# Designing a nanobody against a Bacillus general stress protein

The target is a general stress protein from Bacillus, or possibly one domain of it: MNRAESIKIGEKSMTLKNLIELYRLCRSAQHQLYICTKKTMCKIKDLLELEMFRMSNREKECLIVIEGKEAETLIRKAKSIVYQTNVQ

The starting nanobody, numbered sequentially along its chain, is: QVQLQESGGGLVQAGGSLRLSCAASGRTSDDYSMGWFRQAPGKEREFVTAINLSDGSTNYADSVKGRFTISRDNAKNTAYLQMNSLKPEDTAVYYCAGWVFAGGLGSRPGFYWGQGTQVTVSS

However plausible they seem, all structures and binding effects here are computed predictions, not measurements.

## Candidate 1

What happens when the starting nanobody takes S33R in CDR1, with G103D and P109H in CDR3?

Prediction: The candidate ranks lower. Neither it nor the starting design can be placed reliably on the target, so contacts cannot explain the difference. The starting design remains the template, the best design so far and the one that receives the next mutations.

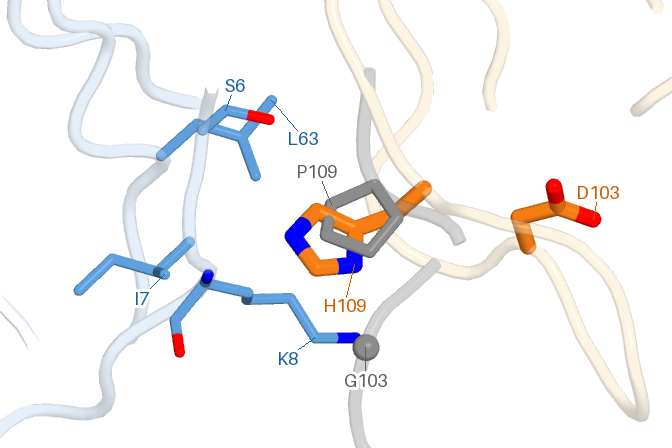
P109H and G103D are shown with target S6, I7, K8 and L63, with old side chains gray, new ones orange and target residues blue. Each close-up shows one of several predicted models, with close polar atoms joined by dashes; only those that persist from model to model count as bonds in the text.

## Candidate 2

How does the template respond to F101H and R108H, both in CDR3?

Prediction: This is a poorer predicted binder, and the template stays. Histidine is more polar than phenylalanine and, unlike arginine, mostly uncharged. With the binding position still uncertain, neither change can be tied to a contact.

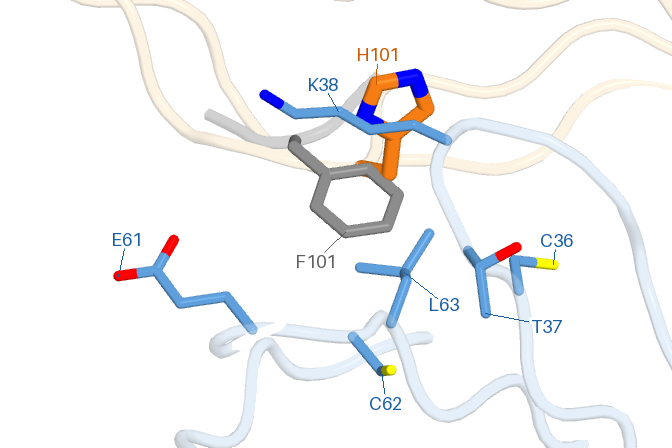
F101H is shown with target C36, T37, K38, E61, C62 and L63.

## Candidate 3

What comes of D31N and S33A in CDR1, together with F101D in CDR3?

Prediction: The combination ranks lower and is dropped. It removes a charge and a hydroxyl from CDR1 and trades an aromatic ring for an acid in CDR3. Again, there is no dependable model of the complex to explain the result.

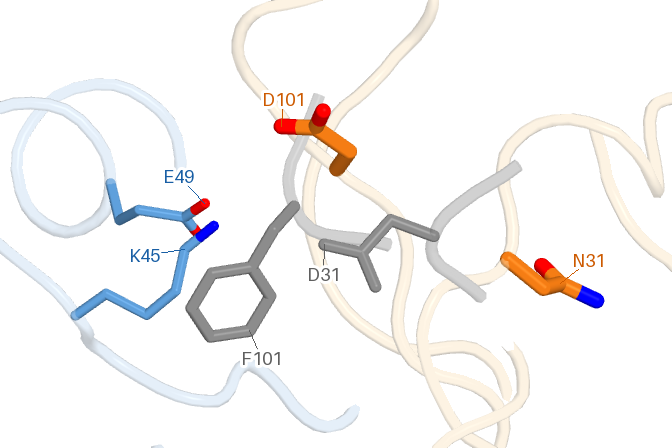
F101D and D31N appear in an overlay with target K45 and E49.

## Candidate 4

What do two adjacent prolines in CDR3, G104P and L105P, do?

Prediction: The candidate ranks far higher and becomes the template. The nanobody now has a well-defined position on the target. Its P104 grazes target K8, while P105 rests against target G10 and forms a backbone hydrogen bond with Y83 on a target helix.

Proline restricts backbone motion, so the pair may hold CDR3 in a shape that suits the target strand around K8. Their separate contributions are unknown.

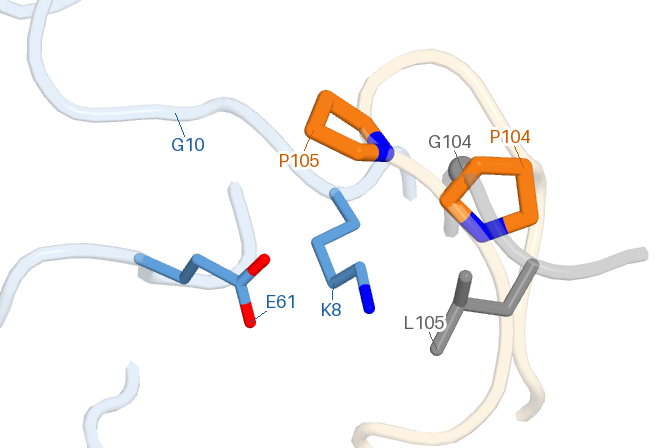
L105P and G104P appear in an overlay with target K8, G10 and E61.

## Candidate 5

How does S33A in CDR1 fare alongside the CDR3 reversions P104G and P105L?

Prediction: Predicted binding is far poorer, so the prolines stay. The complex becomes uncertain again. In the template, binder S33 hydrogen-bonds to the backbone of target K38, which an alanine side chain cannot do. Undoing the prolines could be explanation enough, however, since this candidate is simply the starting design with S33A.

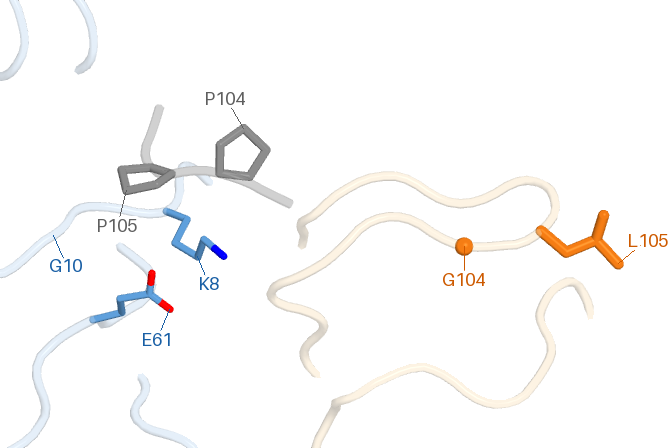
P105L and P104G appear in an overlay with target K8, G10 and E61.

## Candidate 6

What follows from W99F and F101S in CDR3?

Prediction: This pair ranks far lower and is discarded. In the template, binder W99 lies against target C36, M41 and L63 and hydrogen-bonds to the backbone of T37. Binder F101 covers target T37, K38, C62 and L63. The candidate has no reliable placement, plausibly because shrinking both residues leaves this partly hydrophobic patch poorly covered.

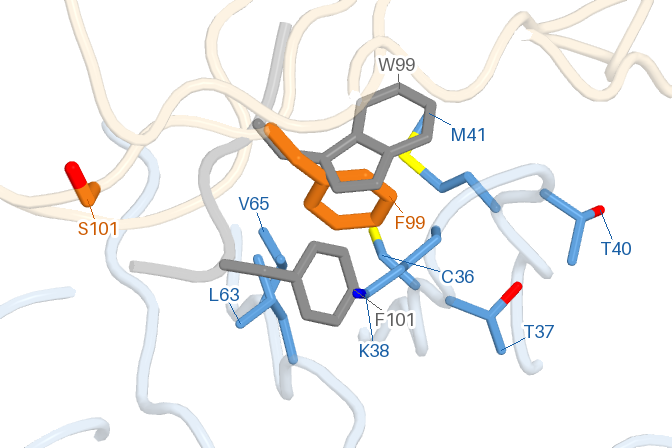
W99F and F101S appear in an overlay with target C36, T37, K38, M41 and L63.

## Candidate 7

Where does N59E in CDR2, combined with P104Q and R108N in CDR3, leave the design?

Prediction: It ranks about level with the template, which is kept. Binder position 59 still touches target K39 and T40 but loses its hydrogen bond to T40. Binder N108 trades arginine's salt bridge with target E5 for a hydrogen bond to the backbone of S6, and Q104 skims target K8 as proline did.

Binder G106 gains a backbone hydrogen bond to target K79, while P105 loses its bond to Y83. These exchanges may roughly cancel. Proline at 104 appears dispensable, at least in this combination.

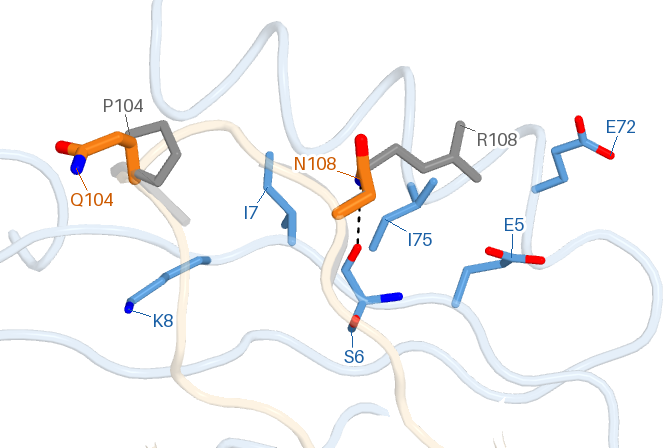
R108N and P104Q are shown with target E5, S6, K8, E72 and I75.

## Candidate 8

What is the effect of A50W in CDR2 and A102H in CDR3?

Prediction: The result is a far poorer predicted binder, and the template stands. Binder W50 meets target K39, as alanine did. H102 hydrogen-bonds to target E61, where alanine only brushed K8, and binder F111 gains a backbone bond to target S6.

However, hydrogen bonds disappear from binder S33 to target K38, from N59 to T40 and from G103 to K8. The added bulk may push the binder's loops out of position.

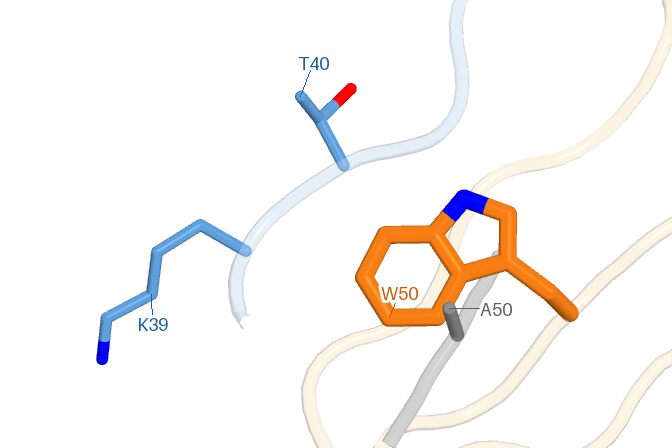
A50W is shown with target K39 and T40.

## Candidate 9

How do N52Q in CDR2 and G106W in CDR3 compare with the template?

Prediction: They rank lower and are not kept. Binder position 52 touches target K38 either way. W106 leans on target K79, but glycine's backbone hydrogen bonds to K8 and Y83 are gone. Binder S107 also loses its backbone pairing with K8, and P105 its contacts with G10 and Y83.

Despite some new packing elsewhere, the tryptophan probably disturbs a stretch that relies on close backbone contact.

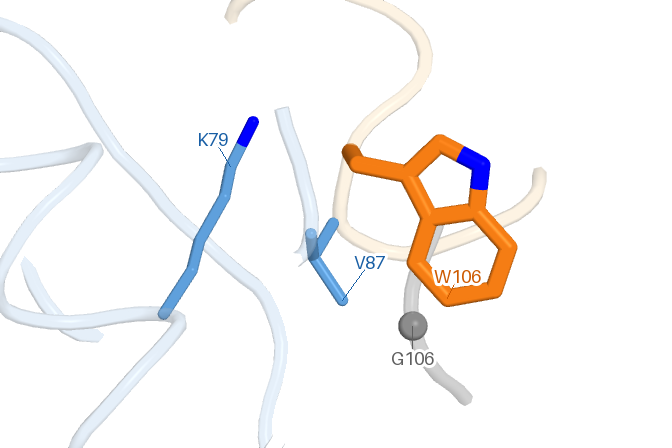
G106W appears in an overlay with target K79 and V87.

## Candidate 10

What happens with T28I in CDR1, plus G103L and P109N in CDR3?

Prediction: This candidate ranks higher, and all three mutations enter the template. Binder position 28 makes no lasting contact before or after. L103 keeps glycine's backbone hydrogen bond to target K8 and adds side-chain packing, for which lysine's long hydrocarbon stem is well suited.

N109 only grazes target E5 and S6, giving up proline's backbone bond to S6 and its packing against I7, K8 and L63. Binder F111 now bonds to S6 instead. With other contacts also shifting, no single mutation can take the credit.

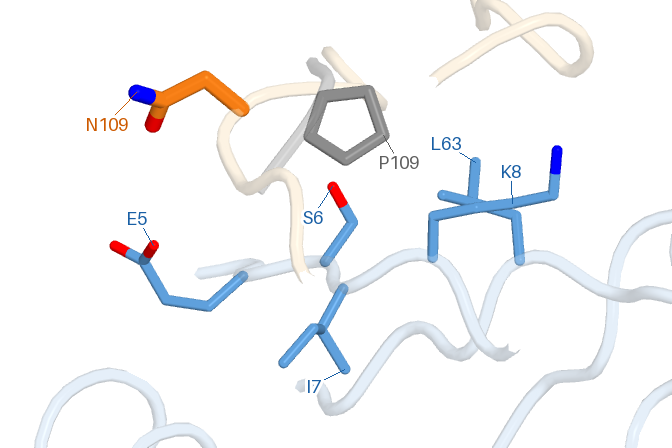
P109N is shown with target E5, S6, I7, K8 and L63.

## Candidate 11

How does the template take S33A in CDR1 with F101W in CDR3?

Prediction: It becomes a poorer predicted binder, so neither mutation is kept. Binder A33 lacks serine's hydrogen bond to the backbone of target K38, although binder N52 picks one up. W101 retains the backbone bond to target K8 and most of phenylalanine's packing, adding K8 and losing target E59. The missing serine hydroxyl is a plausible cost, though it is not tested alone.

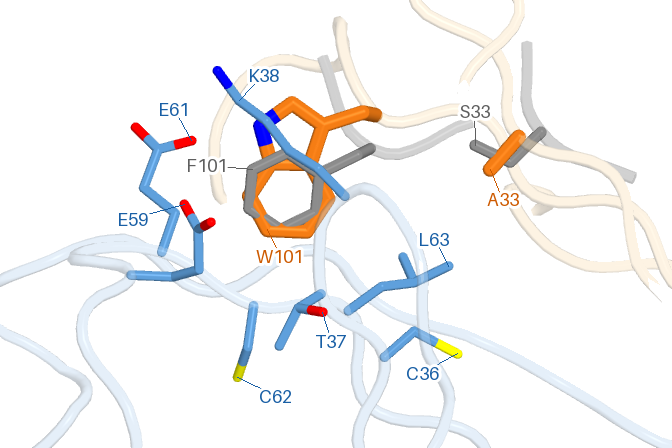
F101W and S33A are shown with target C36, T37, K38, E59, E61, C62 and L63.

## Candidate 12

What if S33A is instead paired with A102G and P104A in CDR3?

Prediction: The candidate ranks far lower, leaving the template unchanged. Binder position 33 again loses its bond to target K38, while positions 102 and 104 stay in faint contact with target K8. Binder N52, W99 and N109 even gain contacts, so the interface does not explain a drop this large. A more flexible CDR3 is one possibility.

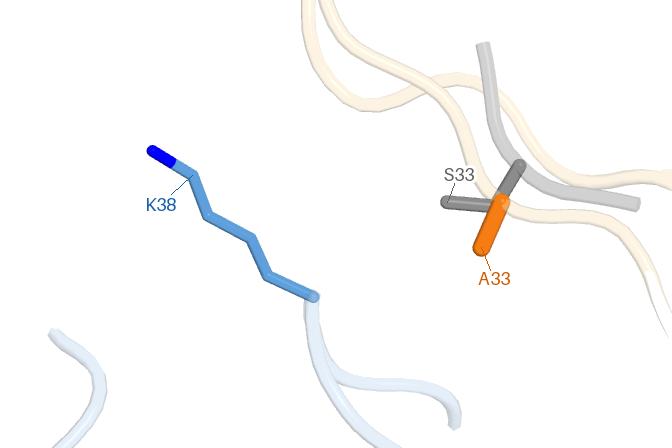
S33A is shown with target K38.

## Candidate 13

What do S33A, F101W and A102G give together?

Prediction: They rank lower, and the template holds. Binder W101 spreads onto target K8 and C36, and G102 remains at the fringe of K8. Yet A33 makes no hydrogen bond to target K38, and binder L103 no longer lies against K8. The outcome resembles that of candidate 11, so adding A102G does not rescue that pair.

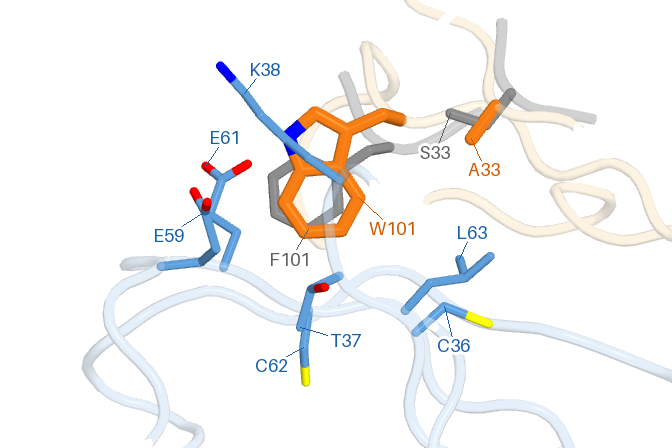
F101W and S33A are shown with target C36, T37, K38, E59, E61, C62 and L63.

## Candidate 14

How does F101W fare beside another CDR3 mutation, V100D?

Prediction: This is a better predicted binder, and it becomes the template. Binder V100 only brushed target L63, and D100 has no persistent contact, so its charge may simply face water. W101 keeps all of phenylalanine's contacts, and its larger ring also reaches target K8.

Binder S33 is intact here, which supports the idea that S33A held back candidates 11 and 13. V100D could equally account for the difference.

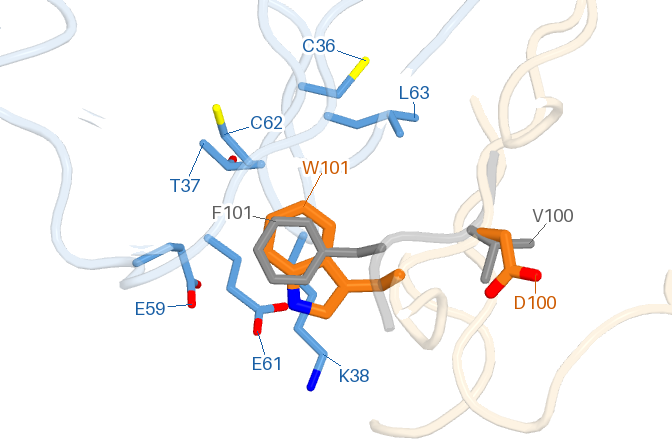
F101W and V100D are shown with target C36, T37, K38, E59, E61, C62 and L63.

## Candidate 15

What results from L103I and G110D in CDR3?

Prediction: The pair ranks far lower and is set aside. Binder I103 keeps the backbone bond to target K8 but not leucine's packing. D110 loses glycine's backbone bond to target S6 and brings a negative charge near E5, where repulsion is likely. Binder N109 now pairs with the S6 backbone, but framework residues R45 and Y95 lose contact with target M1, suggesting a wider shift.

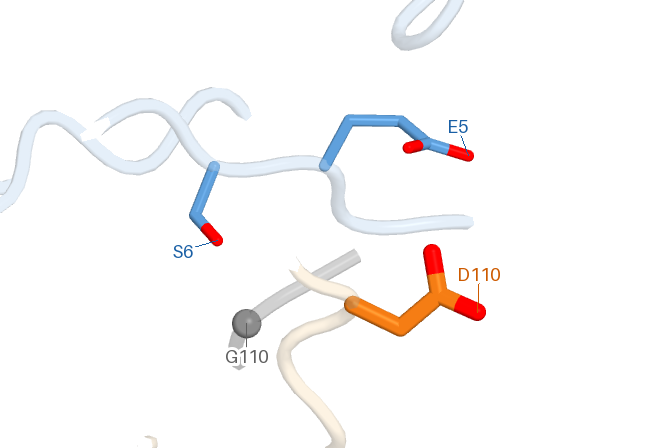
G110D appears in an overlay with target E5 and S6.

## Candidate 16

What is the outcome of S33N in CDR1 and A102V in CDR3?

Prediction: Predicted binding is far poorer, and the template is retained. Binder N33 preserves the hydrogen bond to the backbone of target K38, and V102 skims K8 as alanine did. Nearby, binder N52 loses contact with K38, binder D55 moves its salt bridge from K38 to K39, and W101 leaves target E59. The larger side chains may crowd this region, though such modest shifts do not clearly explain the loss.

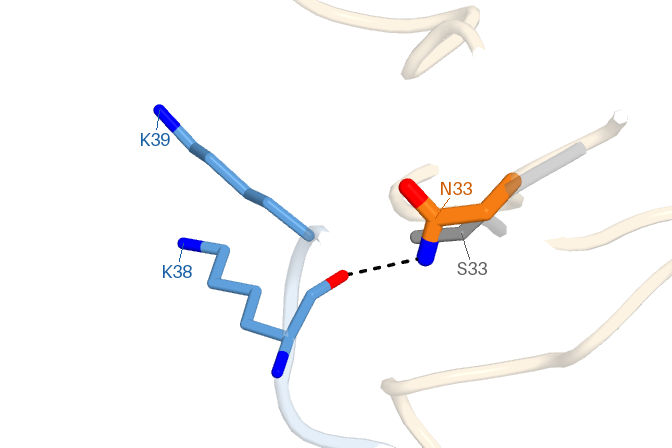
S33N is shown with target K38 and K39.

## Candidate 17

What do W99T and A102G in CDR3 bring?

Prediction: The candidate ranks higher and takes over as template. Binder T99 still touches target C36 and L63, but gives up tryptophan's contact with T40 and hydrogen bond to T37. G102, like alanine, only grazes target K8.

Binder F47 and A97 now reach target M41, and W101 gains L63 while leaving K8. Binder N52 and D55 lose their contacts with target K38. The smaller residues may let neighboring hydrophobic groups settle closer, although neither mutation is isolated.

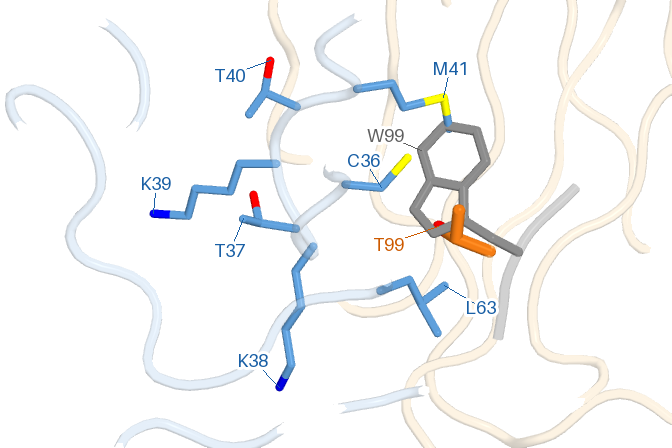
W99T is shown with target C36, T37, T40, M41 and L63.

## Candidate 18

How does the design respond to D31I in CDR1 and F111P in CDR3?

Prediction: It ranks far lower, and both mutations are dropped. The candidate cannot be placed reliably. In the template, binder D31 forms a salt bridge with target K38, while F111 sits against target A4, C36 and V65 and makes a backbone hydrogen bond to S6. Isoleucine has no charge, and proline has neither an aromatic ring nor a backbone NH, so either change could be responsible.

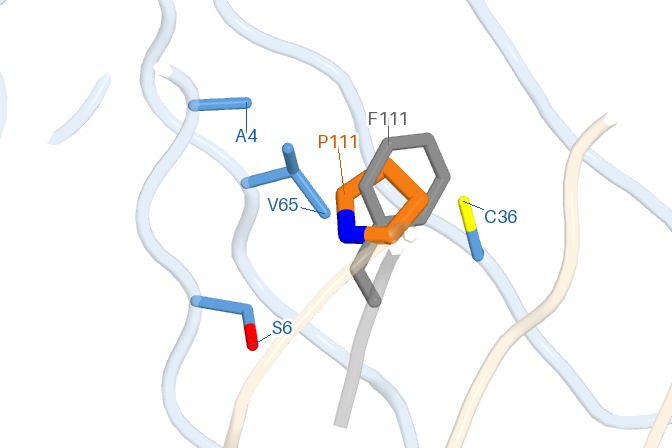
F111P appears in an overlay with target A4, S6, C36 and V65.

## Candidate 19

What happens with W101F and G110A in CDR3?

Prediction: This is a far poorer predicted binder, so the template stays. Binder F101 keeps tryptophan's contacts except for target E61. A110 retains the backbone bond to target S6 and adds contact with L63.

Elsewhere, binder R108 loses its salt bridge to target E72 and approaches the positively charged R76, and binder N59 loses its hydrogen bond to target T40. Even a methyl group at 110 may displace the loop, though the smaller ring at 101 could also matter.

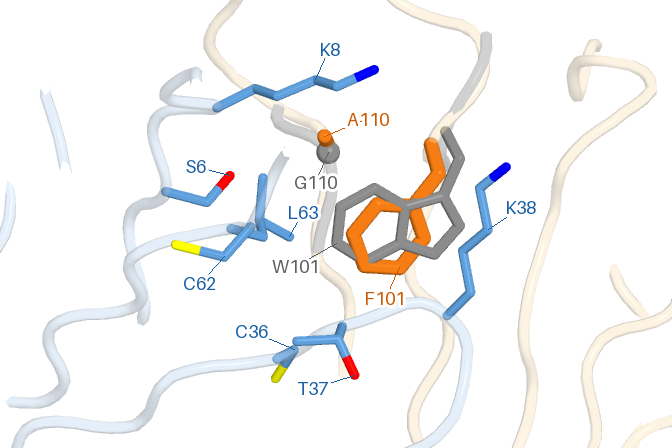
W101F and G110A are shown with target S6, K8, C36, T37, K38, C62 and L63.

## What this target wants from a binder

Candidate 17 is the best design overall, ranking far higher than the start, with a confidently modelled interface. It carries T28I, W99T, V100D, F101W, A102G, G103L, G104P, L105P and P109N.

Its sequence is: QVQLQESGGGLVQAGGSLRLSCAASGRISDDYSMGWFRQAPGKEREFVTAINLSDGSTNYADSVKGRFTISRDNAKNTAYLQMNSLKPEDTAVYYCAGTDWGLPPGSRNGFYWGQGTQVTVSS

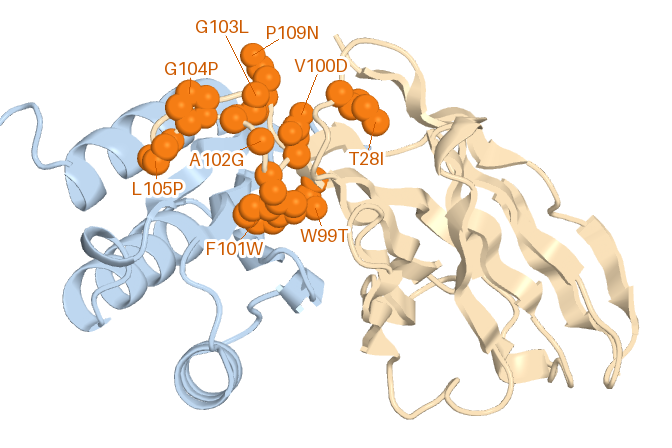
The whole final complex is shown with the target pale blue, the binder pale orange and the side chains that differ from the start as orange spheres.

The predictions favor a CDR3 that lies along the target strand around S6 and K8, making backbone hydrogen bonds through binder positions 101, 103, 106, 107, 110 and 111. That arrangement emerges with the prolines at 104 and 105, of which P104 looks the more replaceable. Glycine appears to suit 106 and 110.

They also favor hydrophobic cover for the target's strands. Binder W101 supplies a large ring at target C36, C62 and L63, and F111 another at A4, C36 and V65, while threonine suffices at 99. Aromatic framework residues F37, F47, Y95 and W113 together cover target M1, Y34 and M41.

Around these, the favored pattern is complementary polar chemistry. Binder D31 and the small hydroxyl side chain of S33 meet target K38, and N59 bonds to T40. Binder E44 pairs with target K43, R45 with E67, and R108 with E5 and E72, although candidate 7 suggests that R108 can be traded.

The predictions argue against an acid near target E5, added bulk at binder positions 50, 102, 106 or 110, replacing S33, and losing the aromatic ring at 101 or 111. Because every candidate combines mutations, each of these preferences is an inference.